# Editing an antibody against an ArsR family transcriptional regulator

The target, an ArsR family transcriptional regulator: MSASEPLRQETNERGTWDDVRDLPPSAKLVAKVLEYNDTMTQQQLADETLLPSRTVRYALNRLDEENVIDSRFSFSDARKRLYSLDIQS

The starting antibody Fv, numbered sequentially along each chain: VH: QVQLVQSGAEVKKPGASVKVSCKASGYTSTDNDYHWVRQAPGQGLEWMGRIIDETGRTKYAPRLQDRVTMTRDTSTSTVYMELSSLRSEDTAVYYCARLEVGEEGVMIYWGQGTTVTVSS VL: DVVMTQSPLSLPVTLGQPASISCKSSQSLFSKKGGNMLNWFQQRPGQSPRRLIYEASKRASGVPDRFSGSGSGTDFTLKISRVEAEDVGVYYCMQDLHKPITFGQGTRLEIK

Folding the sequences together gives this model.
Amino acid sequence: MSASEPLRQETNERGTWDDVRDLPPSAKLVAKVLEYNDTMTQQQLADETLLPSRTVRYALNRLDEENVIDSRFSFSDARKRLYSLDIQS
Amino acid sequence: QVQLVQSGAEVKKPGASVKVSCKASGYTSTDNDYHWVRQAPGQGLEWMGRIIDETGRTKYAPRLQDRVTMTRDTSTSTVYMELSSLRSEDTAVYYCARLEVGEEGVMIYWGQGTTVTVSS
Amino acid sequence: DVVMTQSPLSLPVTLGQPASISCKSSQSLFSKKGGNMLNWFQQRPGQSPRRLIYEASKRASGVPDRFSGSGSGTDFTLKISRVEAEDVGVYYCMQDLHKPITFGQGTRLEIK
């Protein structure tokens, strides 16, 4: 079942740790590594989690669906996308 | 290379909305981010938010999040920023900025700015 | 929000002389994996902003080597070794490690 479309004002509501609770172990590991670090590339996440790159990409997609991470190019010249935790405490 | 052309100046009354466009020309991909930054007269720069072109996902400055909406149309390489419930303090020049990866790092392209004046 | 404090706010300089601008942040801008996420922008009169420095100390493409950045953590400096007439404008520091992105108040550089 697809989620209902959010109200315009609700499009920026961040997810919570409860939204991570039912995700696969790989997504939980990626979320925790992001919690201990400020911002990381996909390759840095693979290095830190010891997960295959494909698994990290999958985990990031799952976390993104729950609105608990931020993905961005940085003005500070990251040559790759940076990922960071963006979770409601 | 890439040029960003913003829509023209707007004069609005308090309580109205404004929608500013930012069109990229030249060869482009969807692997980029667009930011909106505004500058009130005689003041510094204020970050408003960002939209990821590929996914349409947005993040907004908390002070503006209940009044700002950013959207994009990838088929026309255009992004939009709409600010509702306008107040006099929203009078500013609104800039779009496009971030994308180039051979020597992230390239930043700025629009020319769009003046929005809110007055009764 | 991370507060970015610039000094001086007004900087009159004689042509050919050096200029230095300080930026202090209310929180560390150092990322273990990304370095110091501090940028410097120049805004010439009537123009859009232009990035000069990224990662505290790296010059953006096309920026003259008379511009340099230094610092780490919470204290950063932009230096212009020899000010030229085209350097007139307002200089902003900006951080993009912490949400939301925030700018300093700006430093107006003028030729006296």

All structures and binding effects described here came from a prediction model, not from laboratory measurements.

Round 1. With light D96->K in CDR-L3, the antibody was predicted to bind far more weakly. The aspartate had rested against target F75 and hydrogen bonded to the target's S74–S76 loop. Lysine is longer and its side chain cannot accept hydrogen bonds, a plausible cause, though the variant could not be placed reliably.

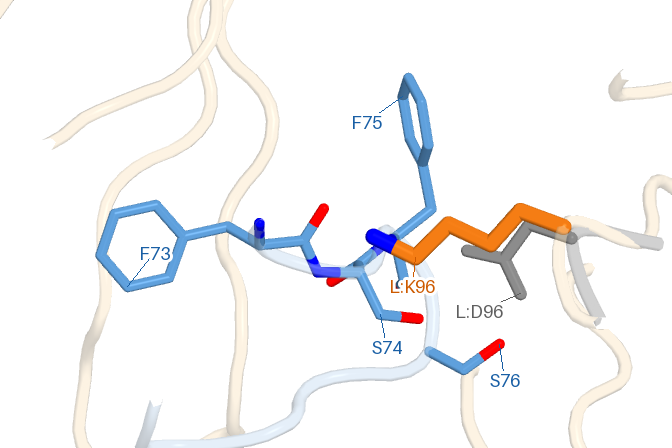
Light D96->K laid onto the earlier pose, with the old side chain gray, the new one orange and target F73–S76 blue. Each close-up shows one of several predicted models, with close polar atoms joined by dashes; only those that persist from model to model count as bonds in the text.

Round 2. Light D96->Y, at the same position, was predicted to bind more weakly than the starting design. Tyrosine kept the backbone hydrogen bond to target R72 and lay against target F75 and S76, but lost the aspartate's hydrogen bonds to that loop. Aromatic packing apparently could not replace them.

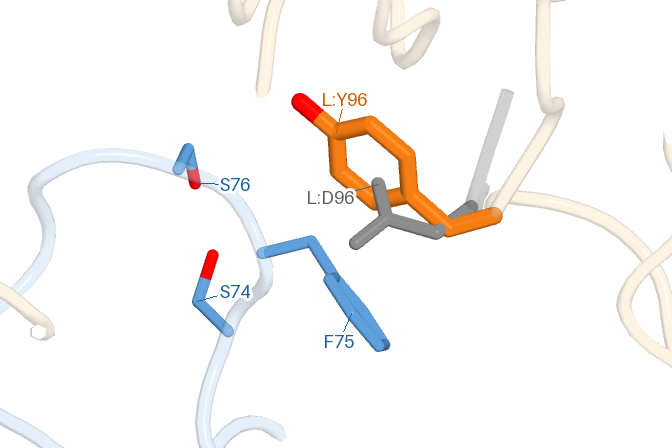
Light D96->Y beside target S74, F75 and S76.

Round 3. Light K33->T in CDR-L1 left predicted binding about the same. Lysine had formed a salt bridge with target E48 and touched target M40. Threonine gave up both and hydrogen bonded to target Q44 and the backbone of target T39, seemingly an even trade.

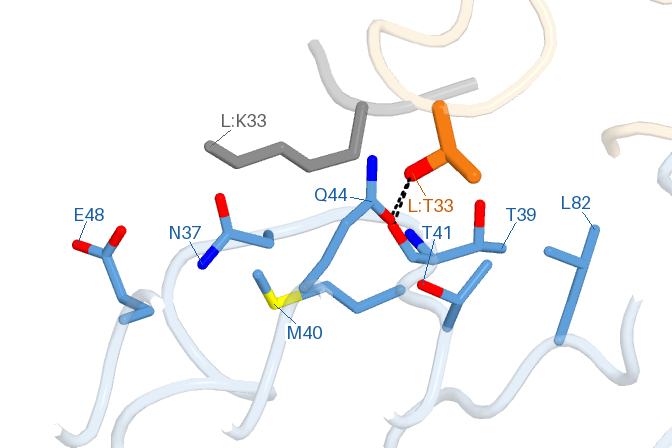
Light K33->T among target T39, M40, Q44 and E48.

Round 4. Heavy E104->G in CDR-H3 was predicted to bind about as tightly as the running best. The glutamate had only grazed target D77 and R79, so there was probably little to lose. Glycine made no lasting contact, and neighboring heavy E103 lost its backbone hydrogen bond to target R79.

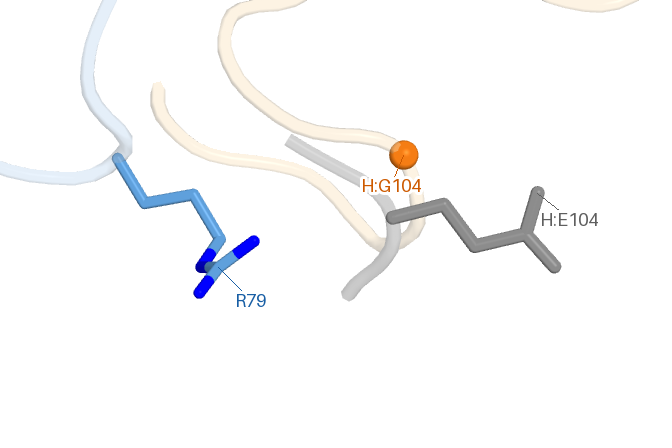
Heavy E104->G near target R79.

Round 5. After heavy D33->W in CDR-H1, the design was predicted to bind much more weakly. The aspartate had hydrogen bonded to the backbone of target F73 and formed a salt bridge with target R81. Bulky, neutral tryptophan likely suited neither role, but no dependable structure emerged to show this.

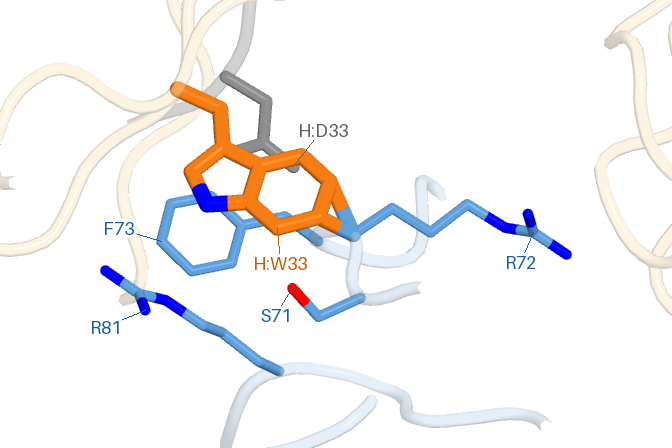
Heavy D33->W with target S71, R72, F73 and R81.

Round 6. Heavy G105->S in CDR-H3 made no appreciable difference to predicted binding. Glycine had skirted target D77 and R79, and serine settled against that D77, apparently too small a gain to matter. The starting design remained the running best.

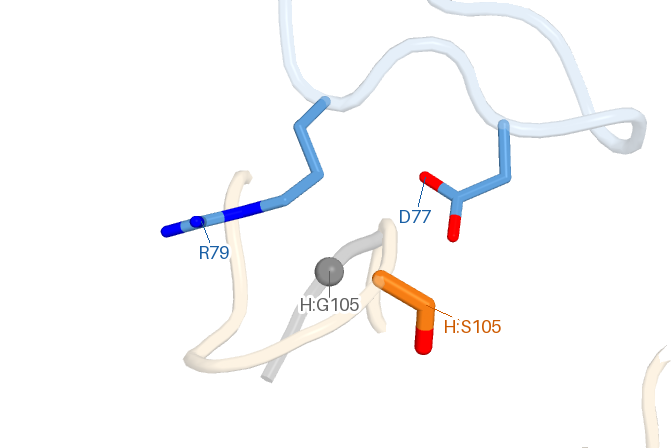
Heavy G105->S beside target D77 and R79.

Round 7. Heavy I52->R in CDR-H2 was predicted to bind more tightly and became the running best. Isoleucine had simply leaned on target S71, whereas arginine hydrogen bonded to it and reached target R81. Heavy R50 also gained contact with target R72, and heavy V106 with target F73. These gains seem to have outweighed placing a positive charge beside target R81.

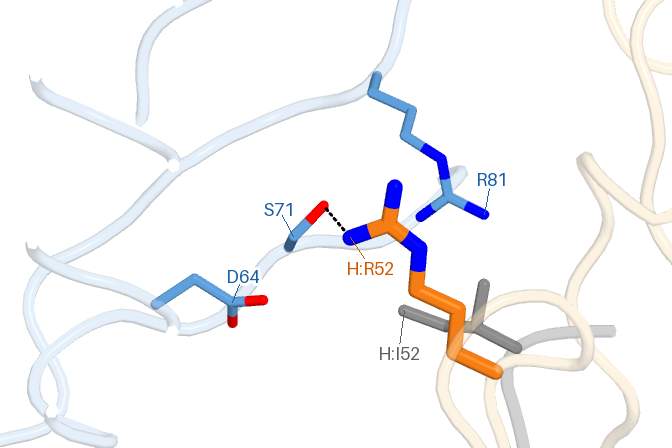
Heavy I52->R with target D64, S71 and R81.

Round 8. Heavy R50->N and R52->W in CDR-H2, together with heavy G105->Q in CDR-H3, gave a design predicted to bind far more weakly. Heavy R50 had paired with target D70 and heavy R52 had hydrogen bonded to target S71, while heavy G105 was peripheral. Removing both arginines may have hurt, but the modelled complex was uncertain and no single edit could be blamed.

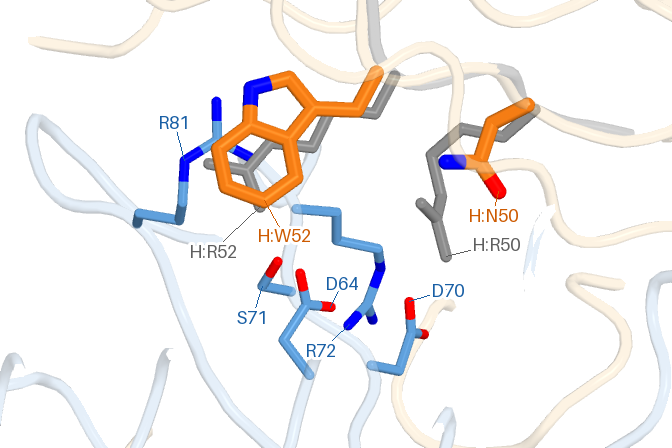
Heavy R52->W and R50->N with target D64, D70, S71, R72 and R81.

Round 9. This round combined heavy D33->Y in CDR-H1, light S31->D in CDR-L1 and light Y54->F in the framework, and the variant was predicted to bind much more weakly. The edits removed an acidic partner of target R81, put a negative charge near target D38 and took the hydroxyl off a ring touching target S76. Their effects could not be separated, and the variant had no trustworthy placement.

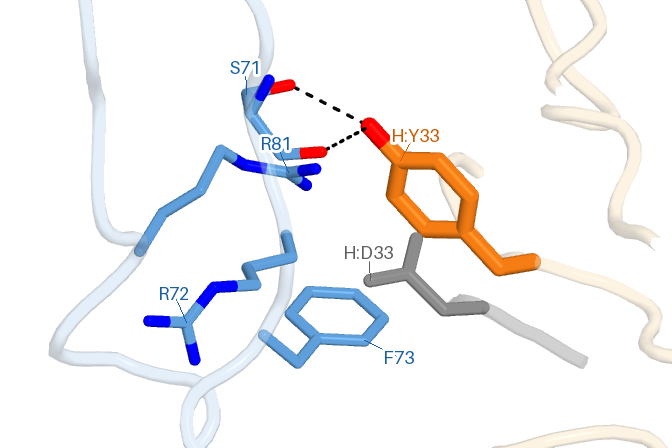
Heavy D33->Y with target S71, R72, F73 and R81.

Round 10. With heavy R57->K in CDR-H2, the antibody was predicted to bind more tightly, and the edit was kept. Lysine preserved arginine's salt bridge to target D64 and the hydrogen bond to its backbone, while adding contact with target Q9 and a hydrogen bond to target N67. Arginine had made that last bond in the starting design but no longer did, so the slimmer lysine may have fitted the edited loop better.

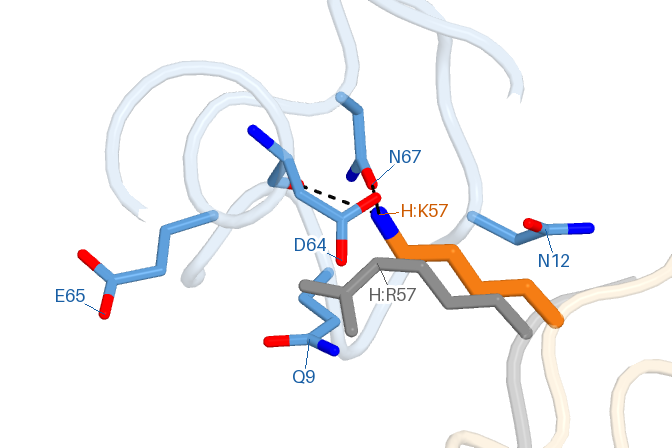
Heavy R57->K among target Q9, D64 and N67.

Round 11. Heavy D33->L in CDR-H1, heavy K59->A in CDR-H2 and light D96->W in CDR-L3 produced a variant predicted to bind far more weakly. The two heavy residues had formed salt bridges with target R81 and D86, respectively, and light D96 had hydrogen bonded to target S74 and F75. Losing so much polar chemistry at once was a likely cause, although the new contacts could not be modelled reliably.

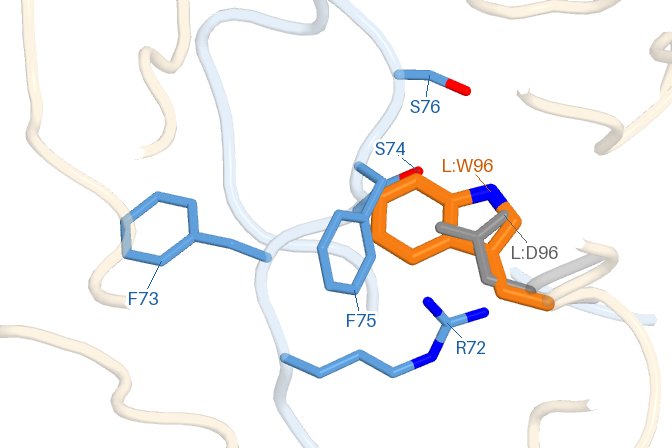
Light D96->W laid onto the earlier pose, beside target R72–S76.

Round 12. Carrying heavy N32->A in CDR-H1 plus heavy V101->E and E104->K in CDR-H3, the design was predicted to bind more tightly, and all three edits joined the running best. Heavy E101 kept valine's contact with target F73 and added a salt bridge to target K80, while the other two positions stayed on the fringe. Elsewhere, heavy R52 gained a salt bridge to target D64, and heavy K59 lost contact with target D70. The new charge pairs offer a reasonable explanation, but none of these edits was tested alone.

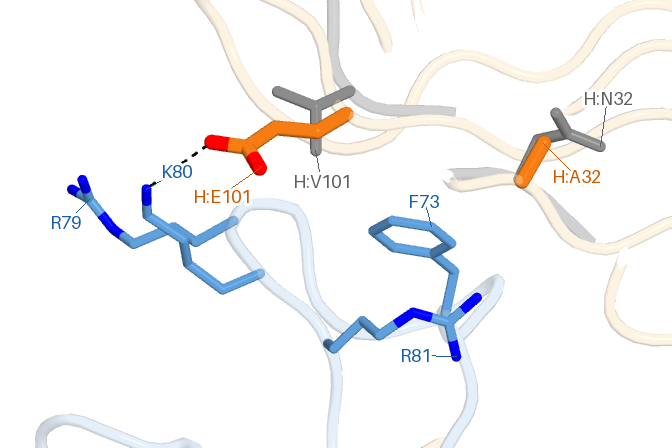
Heavy V101->E and N32->A with target F73, R79, K80 and R81.

Round 13. Predicted binding held about steady with light M37->F in CDR-L1. Phenylalanine kept methionine's contact with target T39 and exchanged target S76 for S74 and L82. Any benefit may have been offset by lost heavy chain bonds to target D64, N12 and A78.

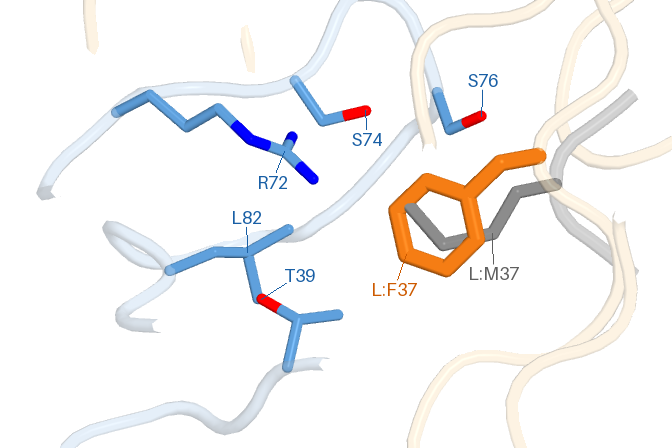
Light M37->F among target T39, S74, S76 and L82.

Round 14. Heavy D33->Y in CDR-H1, this time alone, was predicted to bind far more weakly. Tyrosine lay along target S71–F73 and hydrogen bonded to target S71 and R81, but lost the salt bridge to that R81 and the bond to the target F73 backbone. Heavy R52 also lost its hold on target S71 and R81, and heavy D31 its contact with target F73. The large, neutral ring seems to have made its contacts at the expense of better ones.

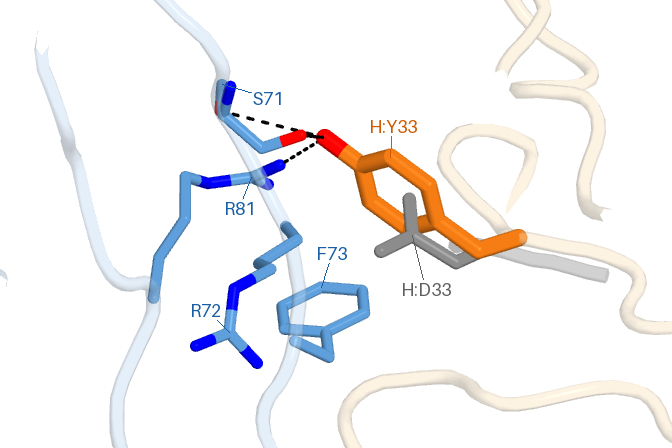
Heavy D33->Y beside target S71, R72, F73 and R81.

Round 15. Light L97->I in CDR-L3 was predicted to bind about as well as the running best. Leucine had rested against target D38, whereas isoleucine only brushed target D38 and R72, suggesting that this packing mattered little. Some polar contacts elsewhere also disappeared without a clear cost.

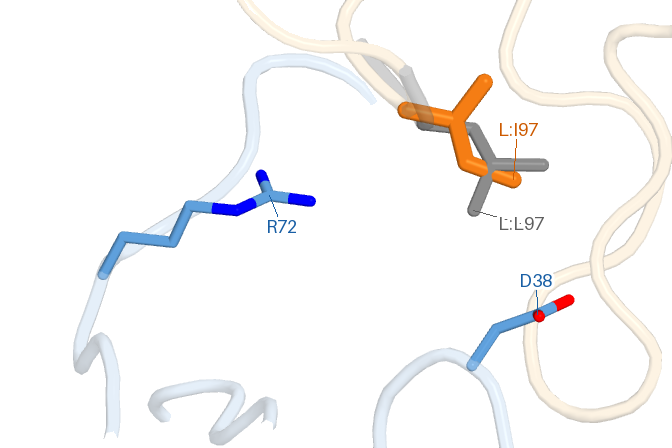
Light L97->I near target D38 and R72.

Round 16. The framework edit light Y54->G left predicted binding essentially unchanged. Tyrosine had pressed against target S76 and A78, while glycine hardly reached the loop. Heavy K59 regained contact with target D70 as other heavy chain contacts were lost. The contacts do not explain why removing a whole ring was tolerated.

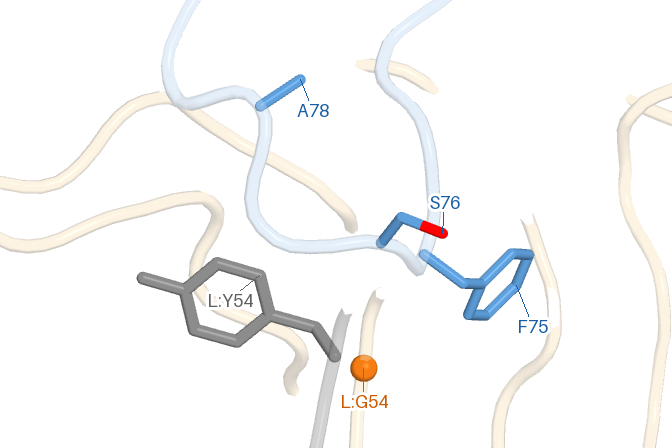
Light Y54->G with target F75, S76 and A78.

The best design overall came from round 12 and was predicted to bind far more tightly than the start, with a confidently modelled interface. It carried heavy N32->A, I52->R, R57->K, V101->E and E104->K, and its light chain was unchanged.

Final design: VH: QVQLVQSGAEVKKPGASVKVSCKASGYTSTDADYHWVRQAPGQGLEWMGRIRDETGKTKYAPRLQDRVTMTRDTSTSTVYMELSSLRSEDTAVYYCARLEEGEKGVMIYWGQGTTVTVSS VL: DVVMTQSPLSLPVTLGQPASISCKSSQSLFSKKGGNMLNWFQQRPGQSPRRLIYEASKRASGVPDRFSGSGSGTDFTLKISRVEAEDVGVYYCMQDLHKPITFGQGTRLEIK

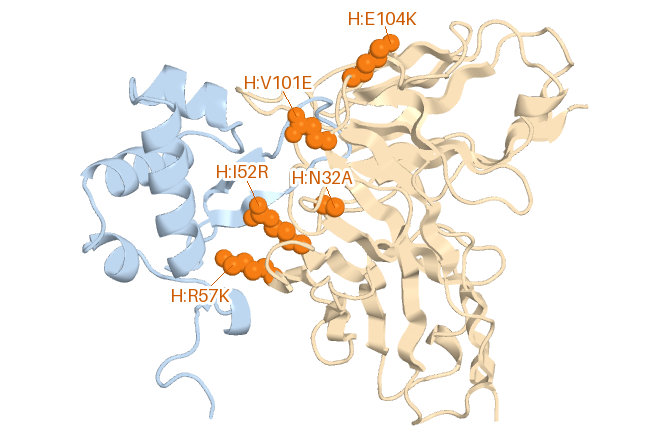
The whole final complex, with the target pale blue, the binder pale orange and side chains that differ from the start as orange spheres.

The predictions favored a binder that surrounded the target's F73–S76 loop with both hydrophobic and polar partners. Target F75 sat among heavy H35, L99 and I108 and light F41, M94 and I101, none of which was edited. The clearest preferences were for short, acidic side chains at heavy D33, facing target R81 and the F73 backbone, and at light D96, hydrogen bonding to target S74–S76.

Around that core, the predictions favored long, charged side chains, mostly matched to opposite charges. Heavy R50, R52, K57 and K59 faced the target's acidic D64, D70 and D86, with arginine preferred over isoleucine at heavy 52 and lysine over arginine at heavy 57. Glutamate at heavy 101, opposite target K80, was part of a favored combination. Light positions 33, 37, 54 and 97 and heavy positions 104 and 105 tolerated the single edits tried, without clear gain.

Above all, the predictions argued against replacing heavy D33 or light D96 with larger neutral or positive residues and, less certainly, against stripping positive charge from CDR-H2. At those two aspartates, new aromatic contacts never made up for the polar bonds they displaced.